The target is a helix-turn-helix domain-containing protein, and the binder is a nanobody.

Target sequence: MEYKDDDYLTTQQVAEKFSIHAQTVYRRRKAMELFPQFKSGIFMNGRRFRYKEIRDFMQFVNTPEYKQELKKRQSVIK

Starting nanobody, numbered sequentially along the chain shown: QVQLQESGGGLVQAGGSLRLSCAASGSITAENPWGWYRQAPGKQREFVAISLTKTPVAAGSVKGRFTISRDNAKNTVYLQMNSLEPEDTAVYYCNVRIGGTRYWGQGTQVTVSA

Co-folded model of the target and the binder:
Amino acid sequence: MEYKDDDYLTTQQVAEKFSIHAQTVYRRRKAMELFPQFKSGIFMNGRRFRYKEIRDFMQFVNTPEYKQELKKRQSVIK
Amino acid sequence: QVQLQESGGGLVQAGGSLRLSCAASGSITAENPWGWYRQAPGKQREFVAISLTKTPVAAGSVKGRFTISRDNAKNTVYLQMNSLEPEDTAVYYCNVRIGGTRYWGQGTQVTVSA
Repeated sequence: MEYKDDDYLTTQQVAEKFSIHAQTVYRRRKAMELFPQFKSGIFMNGRRFRYKEIRDFMQFVNTPEYKQELKKRQSVIK
Repeated sequence: QVQLQESGGGLVQAGGSLRLSCAASGSITAENPWGWYRQAPGKQREFVAISLTKTPVAAGSVKGRFTISRDNAKNTVYLQMNSLEPEDTAVYYCNVRIGGTRYWGQGTQVTVSA
């Protein structure tokens, strides 16, 4: 399925598009909330995702920078 | 093979701004993460910012002050640095990842005086 930048996807559509389980989509959503530029792509209390943000976030998770930044943000929330 | 050339570094007073450029001499696609690292004297090289296909990400330490942008037509990535502080003093390196291989530029010195 080909999506455009401003398309809004359900959890199931994300899972199908990226060939991941719904549990993984929930983990990705929780991580996205720690990055404001990706959090802005989460709508309806996590029931919809703007394609541009979830596509780029899935790209970001495949970089070593992601794990470093995620760890820092998780450890310094307070 | 890809070669990266940084420019735009220099000496600036605290509170000032600089814009770094990094031009590539080889094939880079929009899907190749392209960004900036920096290394201050006596410290390890640290992540500053990366441009994904359409989304920029900046390290938490520079969030709100530094903005990365990418011009694919010019095969160039930029780092706009605002509200510079003395602790931003470092050599800034451009980096792109292609096929599991990292390519680095030679670095450009940024010095921020009080």

The structures described here, and every gain, loss or absence of change reported for them, are computed rather than measured.

The first candidate carries two substitutions, E31D in CDR1 and R102S in CDR3. In the starting design, which serves as the first baseline, the backbone of E31 hydrogen-bonds to Q59 of the target, while the side chain of R102 forms a salt bridge with the target's E65. The pair is expected to make no real difference, so the baseline stays as it is. D31 keeps the backbone hydrogen bond to Q59, which is unsurprising because that bond does not depend on the side chain. S102 has no lasting contact with the target. R97 of the binder now rests against P64, and this may offset part of the lost salt bridge, although the two substitutions cannot be judged separately.

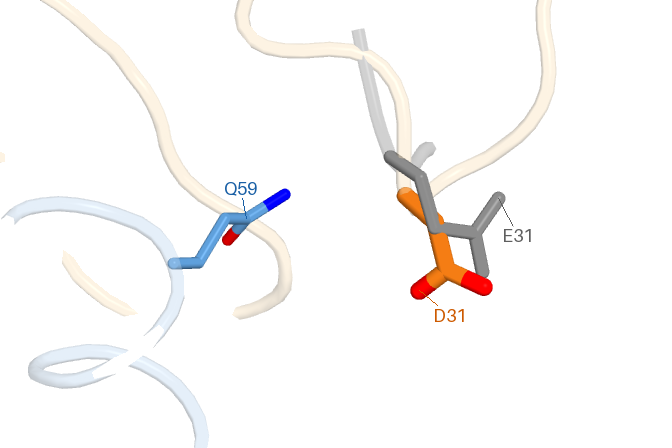
E31D in close-up near the target's Q59, with the old side chain in gray, the new one in orange and the target residue in blue. Here and below, any dashes link polar atoms that lie close in one sampled model; the discussion ignores those that don't recur across predictions.

The next candidate is L52Q, in CDR2. L52 lies against D56, Q59 and F60 on the target, a surface that is partly polar and partly aromatic. The substitution is expected to hurt badly. No reliable arrangement of the complex emerges for Q52, so its new contacts cannot be described. A likely reason is polarity: glutamine is close to leucine in size but gives up the greasy surface that leucine offers to F60.

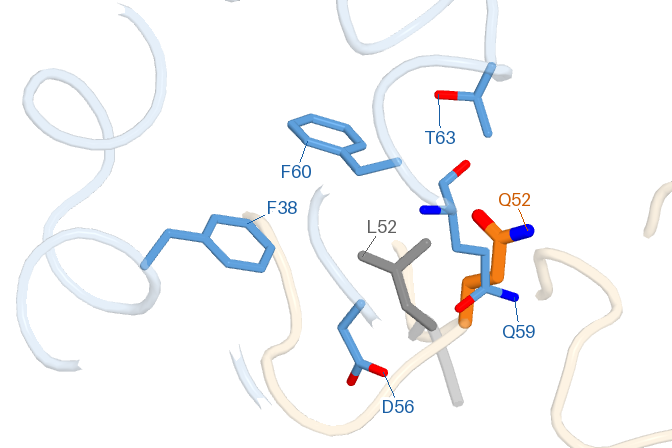
L52Q, with the variant laid onto the earlier design's pose, beside F38, D56, Q59, F60 and T63 of the target.

A59M enlarges a small side chain at the end of CDR2. A59 makes only slight contact with the target's E69 and R73. The candidate is expected to hurt, and the baseline is kept. M59 shows the same slight contact with the same two residues, so the contacts do not explain the loss. The extra bulk of methionine may be poorly accommodated here, but that is only a possibility.

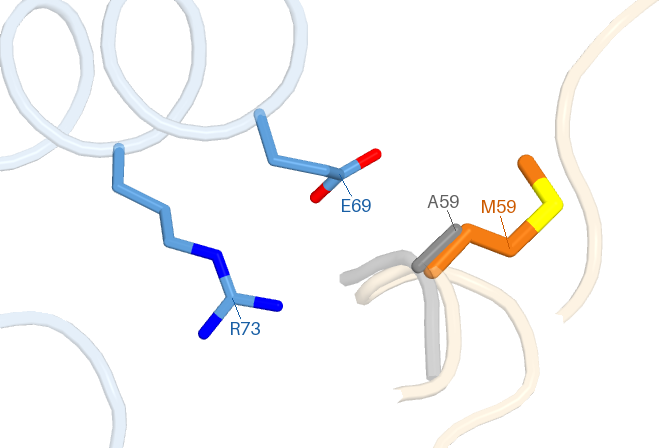
A59M in close-up, with the target's E69 and R73.

T55S makes a very small change in CDR2. T55 sits against Q37, F38 and D56 of the target, and it hydrogen-bonds to D56 through both its backbone and its side chain. For so modest a substitution the effect is large: it is expected to hurt badly. The model gives no dependable placement for S55. Serine keeps the hydroxyl group of threonine but lacks its methyl group, so the loss probably reflects the missing contact surface more than any missing polarity.

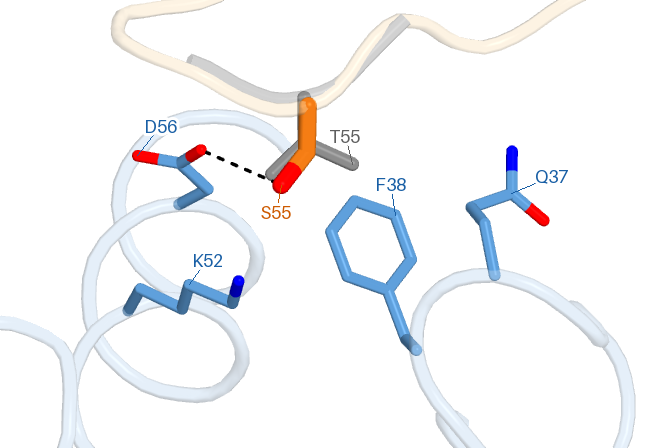
T55S in close-up, with Q37, F38, K52 and D56 of the target.

V57H also falls in CDR2, where V57 rests against two aromatic residues of the target, F38 and F60. This candidate is expected to hurt badly, and the baseline does not move. The position of H57 cannot be trusted, so there are no new contacts to compare. Valine is compact and nonpolar, whereas histidine is larger and polar, and that is probably a poor match for a site lined by two phenylalanines.

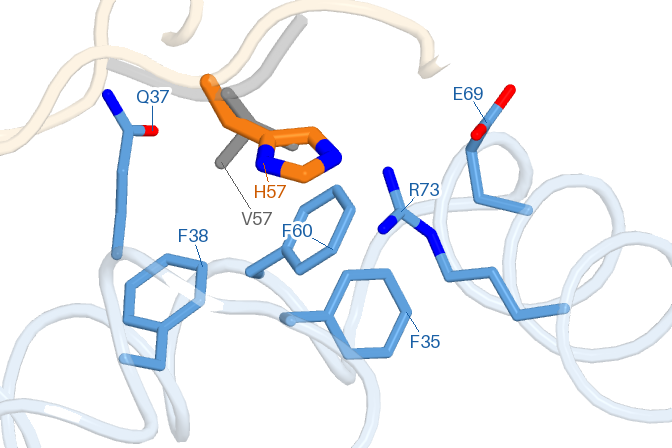
V57H in close-up, with F35, Q37, F38, F60, E69 and R73 of the target.

Two CDR2 substitutions are then combined, L52Q and V57I. In the baseline, L52 covers D56, Q59 and F60, and V57 covers F38 and F60. The pair is expected to hurt badly. Neither new side chain can be placed with confidence. L52Q alone has already been predicted to do severe damage, which is enough to account for this result. Whether isoleucine is acceptable at position 57 therefore remains unknown; the pair shows only that V57I does not rescue Q52.

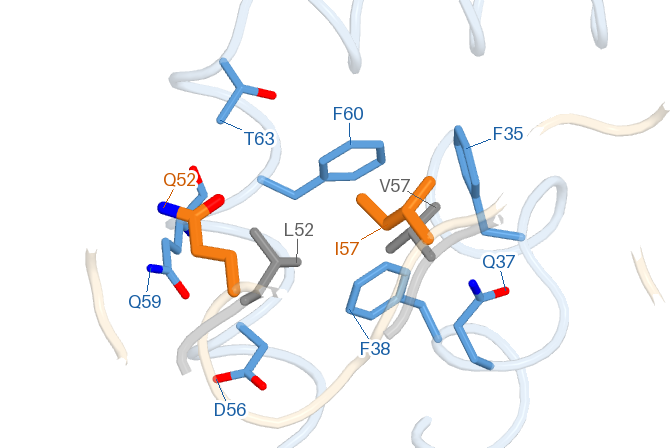
L52Q and V57I, with the variant laid onto the earlier design's pose, beside F35, Q37, F38, D56, Q59, F60 and T63 of the target.

R102K tests the CDR3 salt bridge on its own. R102 pairs with the target's E65, and lysine would preserve the positive charge. The candidate is expected to be neutral, leaving the baseline unchanged. Even so, the salt bridge is not kept: K102 makes only a light contact with P64. Together with the earlier pair containing R102S, this suggests that the charge pairing with E65 adds little to the predicted binding of this baseline.

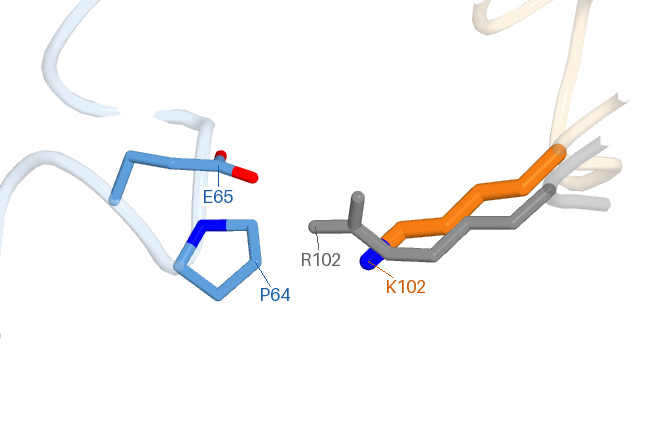
R102K in close-up, with P64 and E65 of the target.

T55H returns to the CDR2 position where threonine touches Q37, F38 and D56 and makes its two hydrogen bonds to D56. Here the substitution is expected to help, and H55 is carried forward into the baseline. The new side chain reaches further, lying against K52 and E53 as well as the original three residues. It hydrogen-bonds to both E53 and D56, and the backbone bond to D56 remains. There are costs elsewhere: E31 loses its backbone hydrogen bond to Q59, K54 no longer rests against K52, and the binder's K63 comes close to the like-charged R73 of the target. The likely advantage is a larger polar ring that can meet two acidic residues at once.

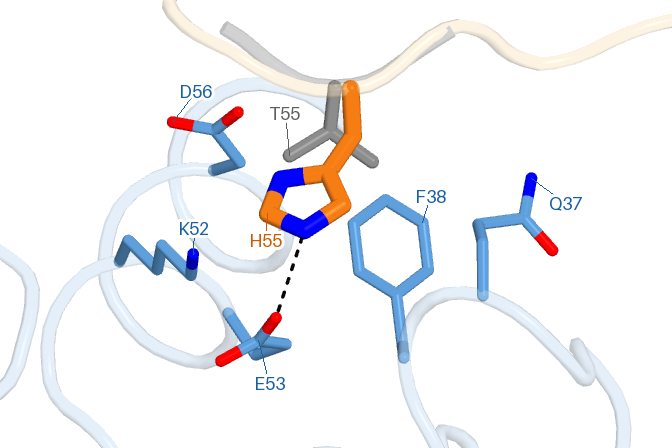
T55H in close-up, with Q37, F38, K52, E53 and D56 of the target.

With H55 in place, L52F replaces one hydrophobic side chain with a larger, aromatic one. L52 now contacts F38 as well as D56, Q59 and F60. The candidate is expected to hurt badly. No credible position is obtained for F52. Since phenylalanine is nonpolar, lost hydrophobicity cannot be the explanation; its size and ring shape are more likely at fault. Taken with L52Q, this suggests that the site needs a side chain that is both nonpolar and no bulkier than leucine.

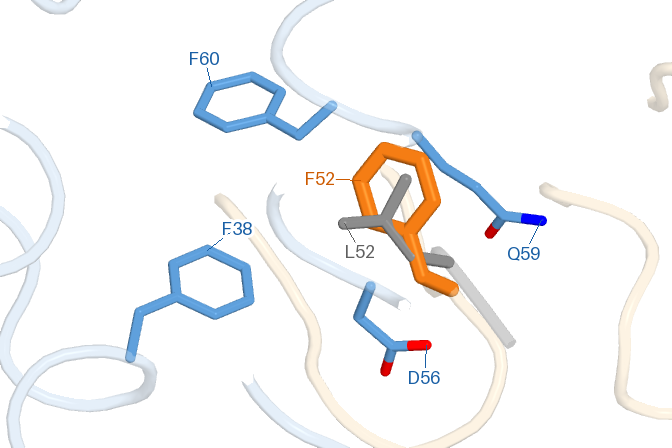
L52F in close-up, with F38, D56, Q59 and F60 of the target.

H55Y exchanges one aromatic side chain for another. H55 touches Q37, F38, K52, E53 and D56, with side-chain hydrogen bonds to E53 and D56 and a backbone hydrogen bond to D56. The change is expected to hurt badly, so H55 stays. The model cannot settle where Y55 goes. An aromatic ring is evidently not sufficient here. Tyrosine is larger than histidine and carries a different polar group, and either difference could disturb the fit beside the two acidic residues.

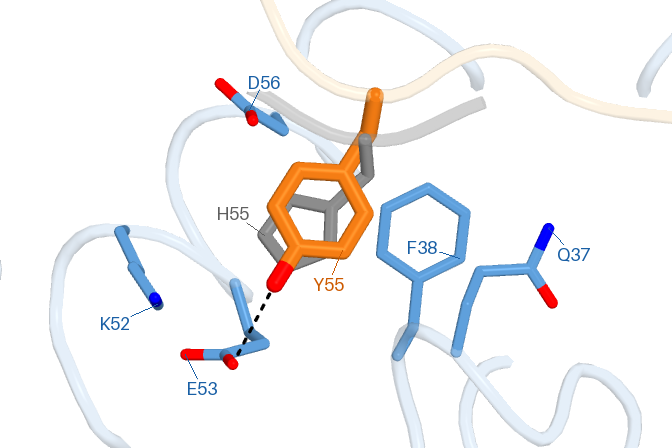
H55Y in close-up, with Q37, F38, K52, E53 and D56 of the target.

T53N concerns a CDR2 residue that rests against R55 of the target and hydrogen-bonds to Q59 through both backbone and side chain. The candidate is expected to hurt badly. N53 keeps its contact with R55 and its backbone hydrogen bond to Q59, but the side-chain bond to Q59 is gone. A30 and E31 gain backbone hydrogen bonds to Q59, while L52 loses its contact with F38. The extra backbone bonds evidently do not compensate. The missing side-chain bond and the weakened hydrophobic contact are the likeliest causes, though they cannot be separated.

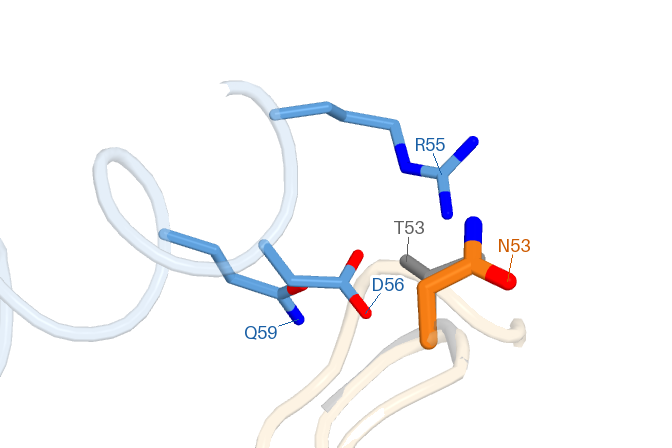
T53N in close-up, with R55, D56 and Q59 of the target.

The next candidate joins E31S in CDR1 with K54S in CDR2. In the current baseline E31 has only slight contact with Q59, whereas K54 forms a salt bridge with the target's D5 and a backbone hydrogen bond to D56. Together the substitutions are expected to help, and both S31 and S54 enter the baseline. S31 keeps the slight contact with Q59. S54 gives up the salt bridge, retains the backbone bond to D56 and gains a side-chain hydrogen bond to R55. A small polar residue may suit this spot better than a positively charged one close to R55, but the benefit belongs to the pair and cannot be assigned to either member.

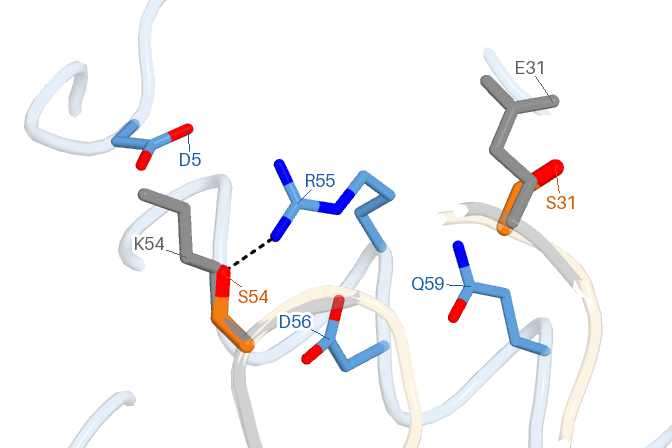
K54S and E31S in close-up, with D5, R55, D56 and Q59 of the target.

R97Q replaces a charged CDR3 side chain with a neutral polar one. R97 makes only slight contact with N62, T63 and P64 of the target. The substitution is expected to help, and Q97 joins the baseline. Its side chain hydrogen-bonds to the backbone of N62 and lies against T63. The gain probably comes from exchanging loose contact for a more definite polar one, in a place where no acidic partner was engaging the arginine.

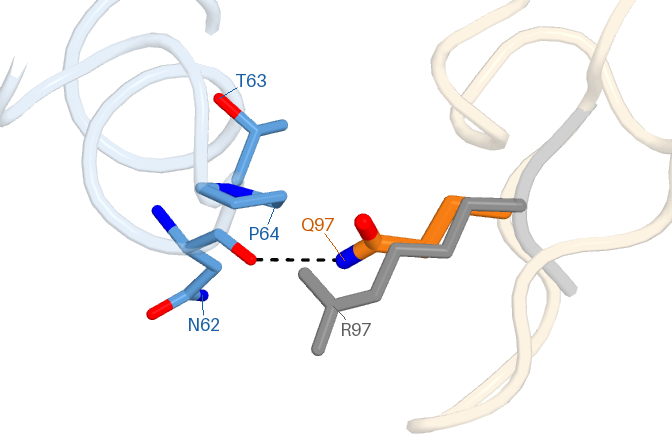
R97Q in close-up, with N62, T63 and P64 of the target.

L52T and R102S are tried together on this baseline. L52 covers F38, D56, Q59 and F60, while R102 touches P64 and forms its salt bridge with E65. The pair is expected to hurt badly. T52 still touches D56, Q59 and F60 and even gains a hydrogen bond to D56, but it no longer reaches F38. S102 has no lasting contact, and Q97 loses both its hydrogen bond to N62 and its contact with T63. Suspicion falls mainly on the smaller, more polar T52, since earlier changes at position 102 cost little, but this pair does not isolate it.

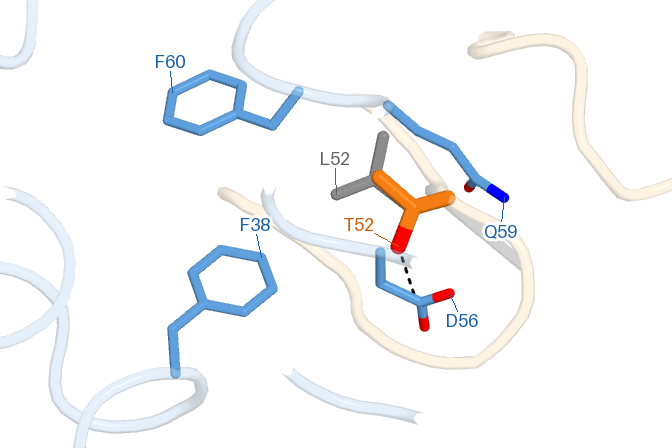
L52T in close-up, with F38, D56, Q59 and F60 of the target.

S31E and T53I form another pair. S31 only grazes Q59, while T53 rests against R55 and holds Q59 through backbone and side-chain hydrogen bonds. The candidate is expected to hurt. E31 gains a backbone hydrogen bond to Q59. I53 keeps the backbone bond and touches both R55 and Q59, but it has no side-chain hydrogen bond. P33 also meets Q59 and S54 bonds to D56, whereas Q97 loses its contact with T63. Replacing a polar side chain with a nonpolar one beside Q59 is a plausible cause, though the pair leaves the share of each substitution open.

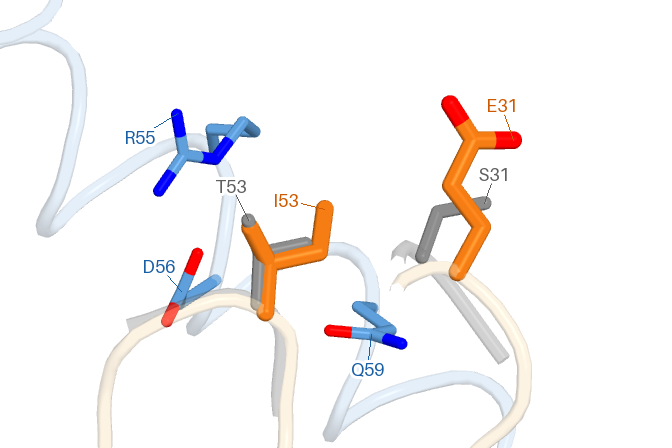
T53I and S31E in close-up, with R55, D56 and Q59 of the target.

S31D is next combined with I50R, which puts a long charged side chain at the start of CDR2. S31 has slight contact with Q59, and I50 has slight contact with T63 and E65. The pair is expected to hurt badly. Neither D31 nor R50 can be located reliably. Arginine could in principle attract the acidic E65, but its size and charge may be hard to accommodate where isoleucine sat. That remains tentative, because the two substitutions were not separated.

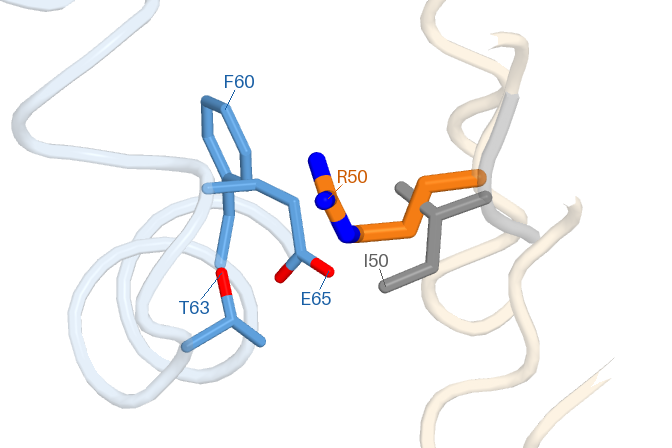
I50R, with the variant laid onto the earlier design's pose, beside F60, T63 and E65 of the target.

T53I is then examined alone, against the same T53 contacts with R55 and Q59. It is expected to hurt. I53 touches R55 and Q59 and keeps its backbone hydrogen bond, but the side-chain bond to Q59 is absent. S31 gains a backbone bond to Q59 and P33 a contact with it, while Q97 again leaves T63. The isoleucine is therefore harmful by itself in the model, and S31E is not needed to explain the earlier pair. Added nonpolar contact seems not to replace the lost polar one.

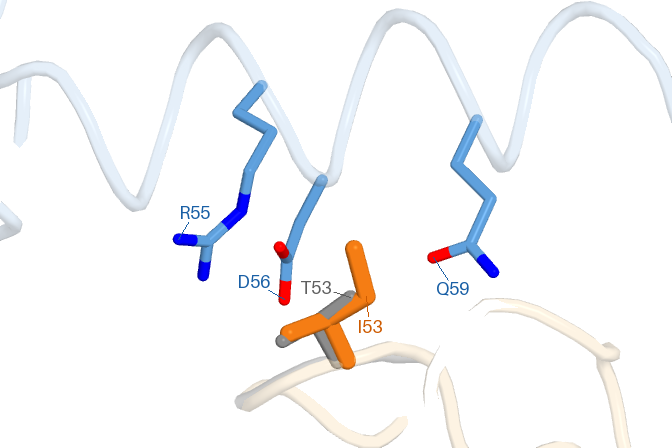
T53I in close-up, with R55, D56 and Q59 of the target.

T53P removes the side-chain hydroxyl of T53 and introduces a rigid ring where the baseline has contact with R55 and two hydrogen bonds to Q59. The candidate is expected to hurt badly. P53 lies against D56 and Q59, but both hydrogen bonds to Q59 are gone, as is the contact with R55. The disturbance spreads: L52 loses F38 and Q59, and H55 loses its side-chain bond to D56. Proline offers no polar side chain to restore what is lost, which probably contributes to the size of the effect.

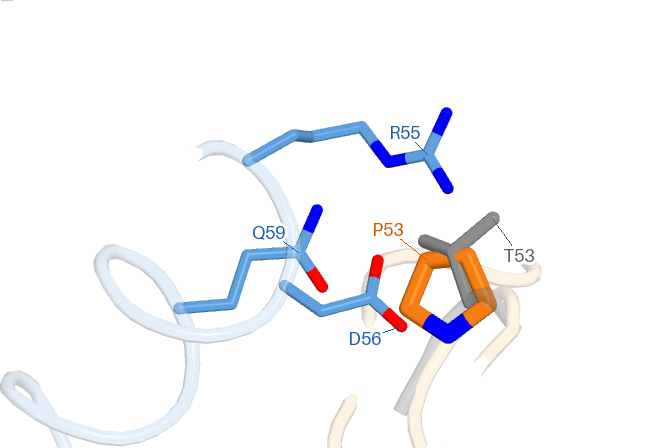
T53P in close-up, with R55, D56 and Q59 of the target.

The best design overall is therefore the baseline that includes T55H, E31S, K54S and R97Q. It is expected to bind far better than the starting nanobody, and its interface is modelled with confidence.

Final nanobody: QVQLQESGGGLVQAGGSLRLSCAASGSITASNPWGWYRQAPGKQREFVAISLTSHPVAAGSVKGRFTISRDNAKNTVYLQMNSLEPEDTAVYYCNVQIGGTRYWGQGTQVTVSA

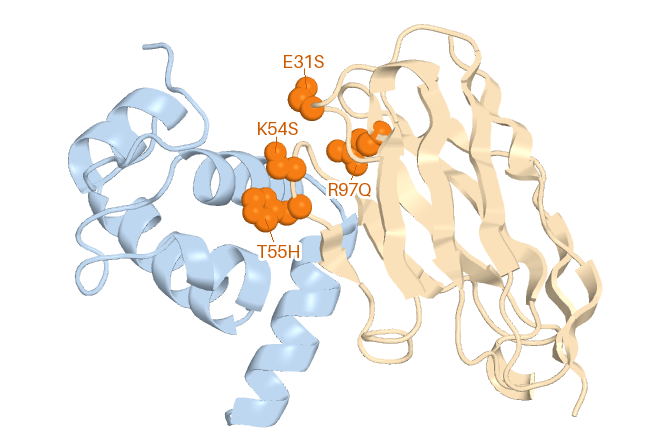
The whole final complex, with the target in pale blue, the binder in pale orange and the side chains that differ from the start shown as orange spheres.

What the predictions favor for this target is a CDR2 loop that combines close hydrophobic contact with well-placed polar groups. Position 52 calls for leucine, which covers F38, D56, Q59 and F60; glutamine and phenylalanine each fail alone, and threonine fails in a pair. Position 57 favors a compact nonpolar residue against F38 and F60. Valine serves there and histidine does not, while isoleucine has not been tested fairly.

Position 55 is best filled by histidine, which meets E53 and D56 while touching Q37, F38 and K52. Threonine is workable, but serine and tyrosine are both predicted to be much worse, so neither polarity nor an aromatic ring is enough alone. Position 53 should remain threonine, whose side chain and backbone both bond to Q59; asparagine, isoleucine and proline all lose the side-chain bond and all are expected to hurt.

Around this core, glutamine at position 97 is favored for its bond to the backbone of N62. Serine at positions 31 and 54 is favored only as a pair. The salt bridge from R102 to E65 looks dispensable in the starting design, but its value in the final one has not been isolated. The predictions advise against methionine at position 59 and, more tentatively, against arginine at position 50. They also caution against judging a substitution by its number of hydrogen bonds: several candidates gain bonds near Q59 or D56 and are still expected to bind less well.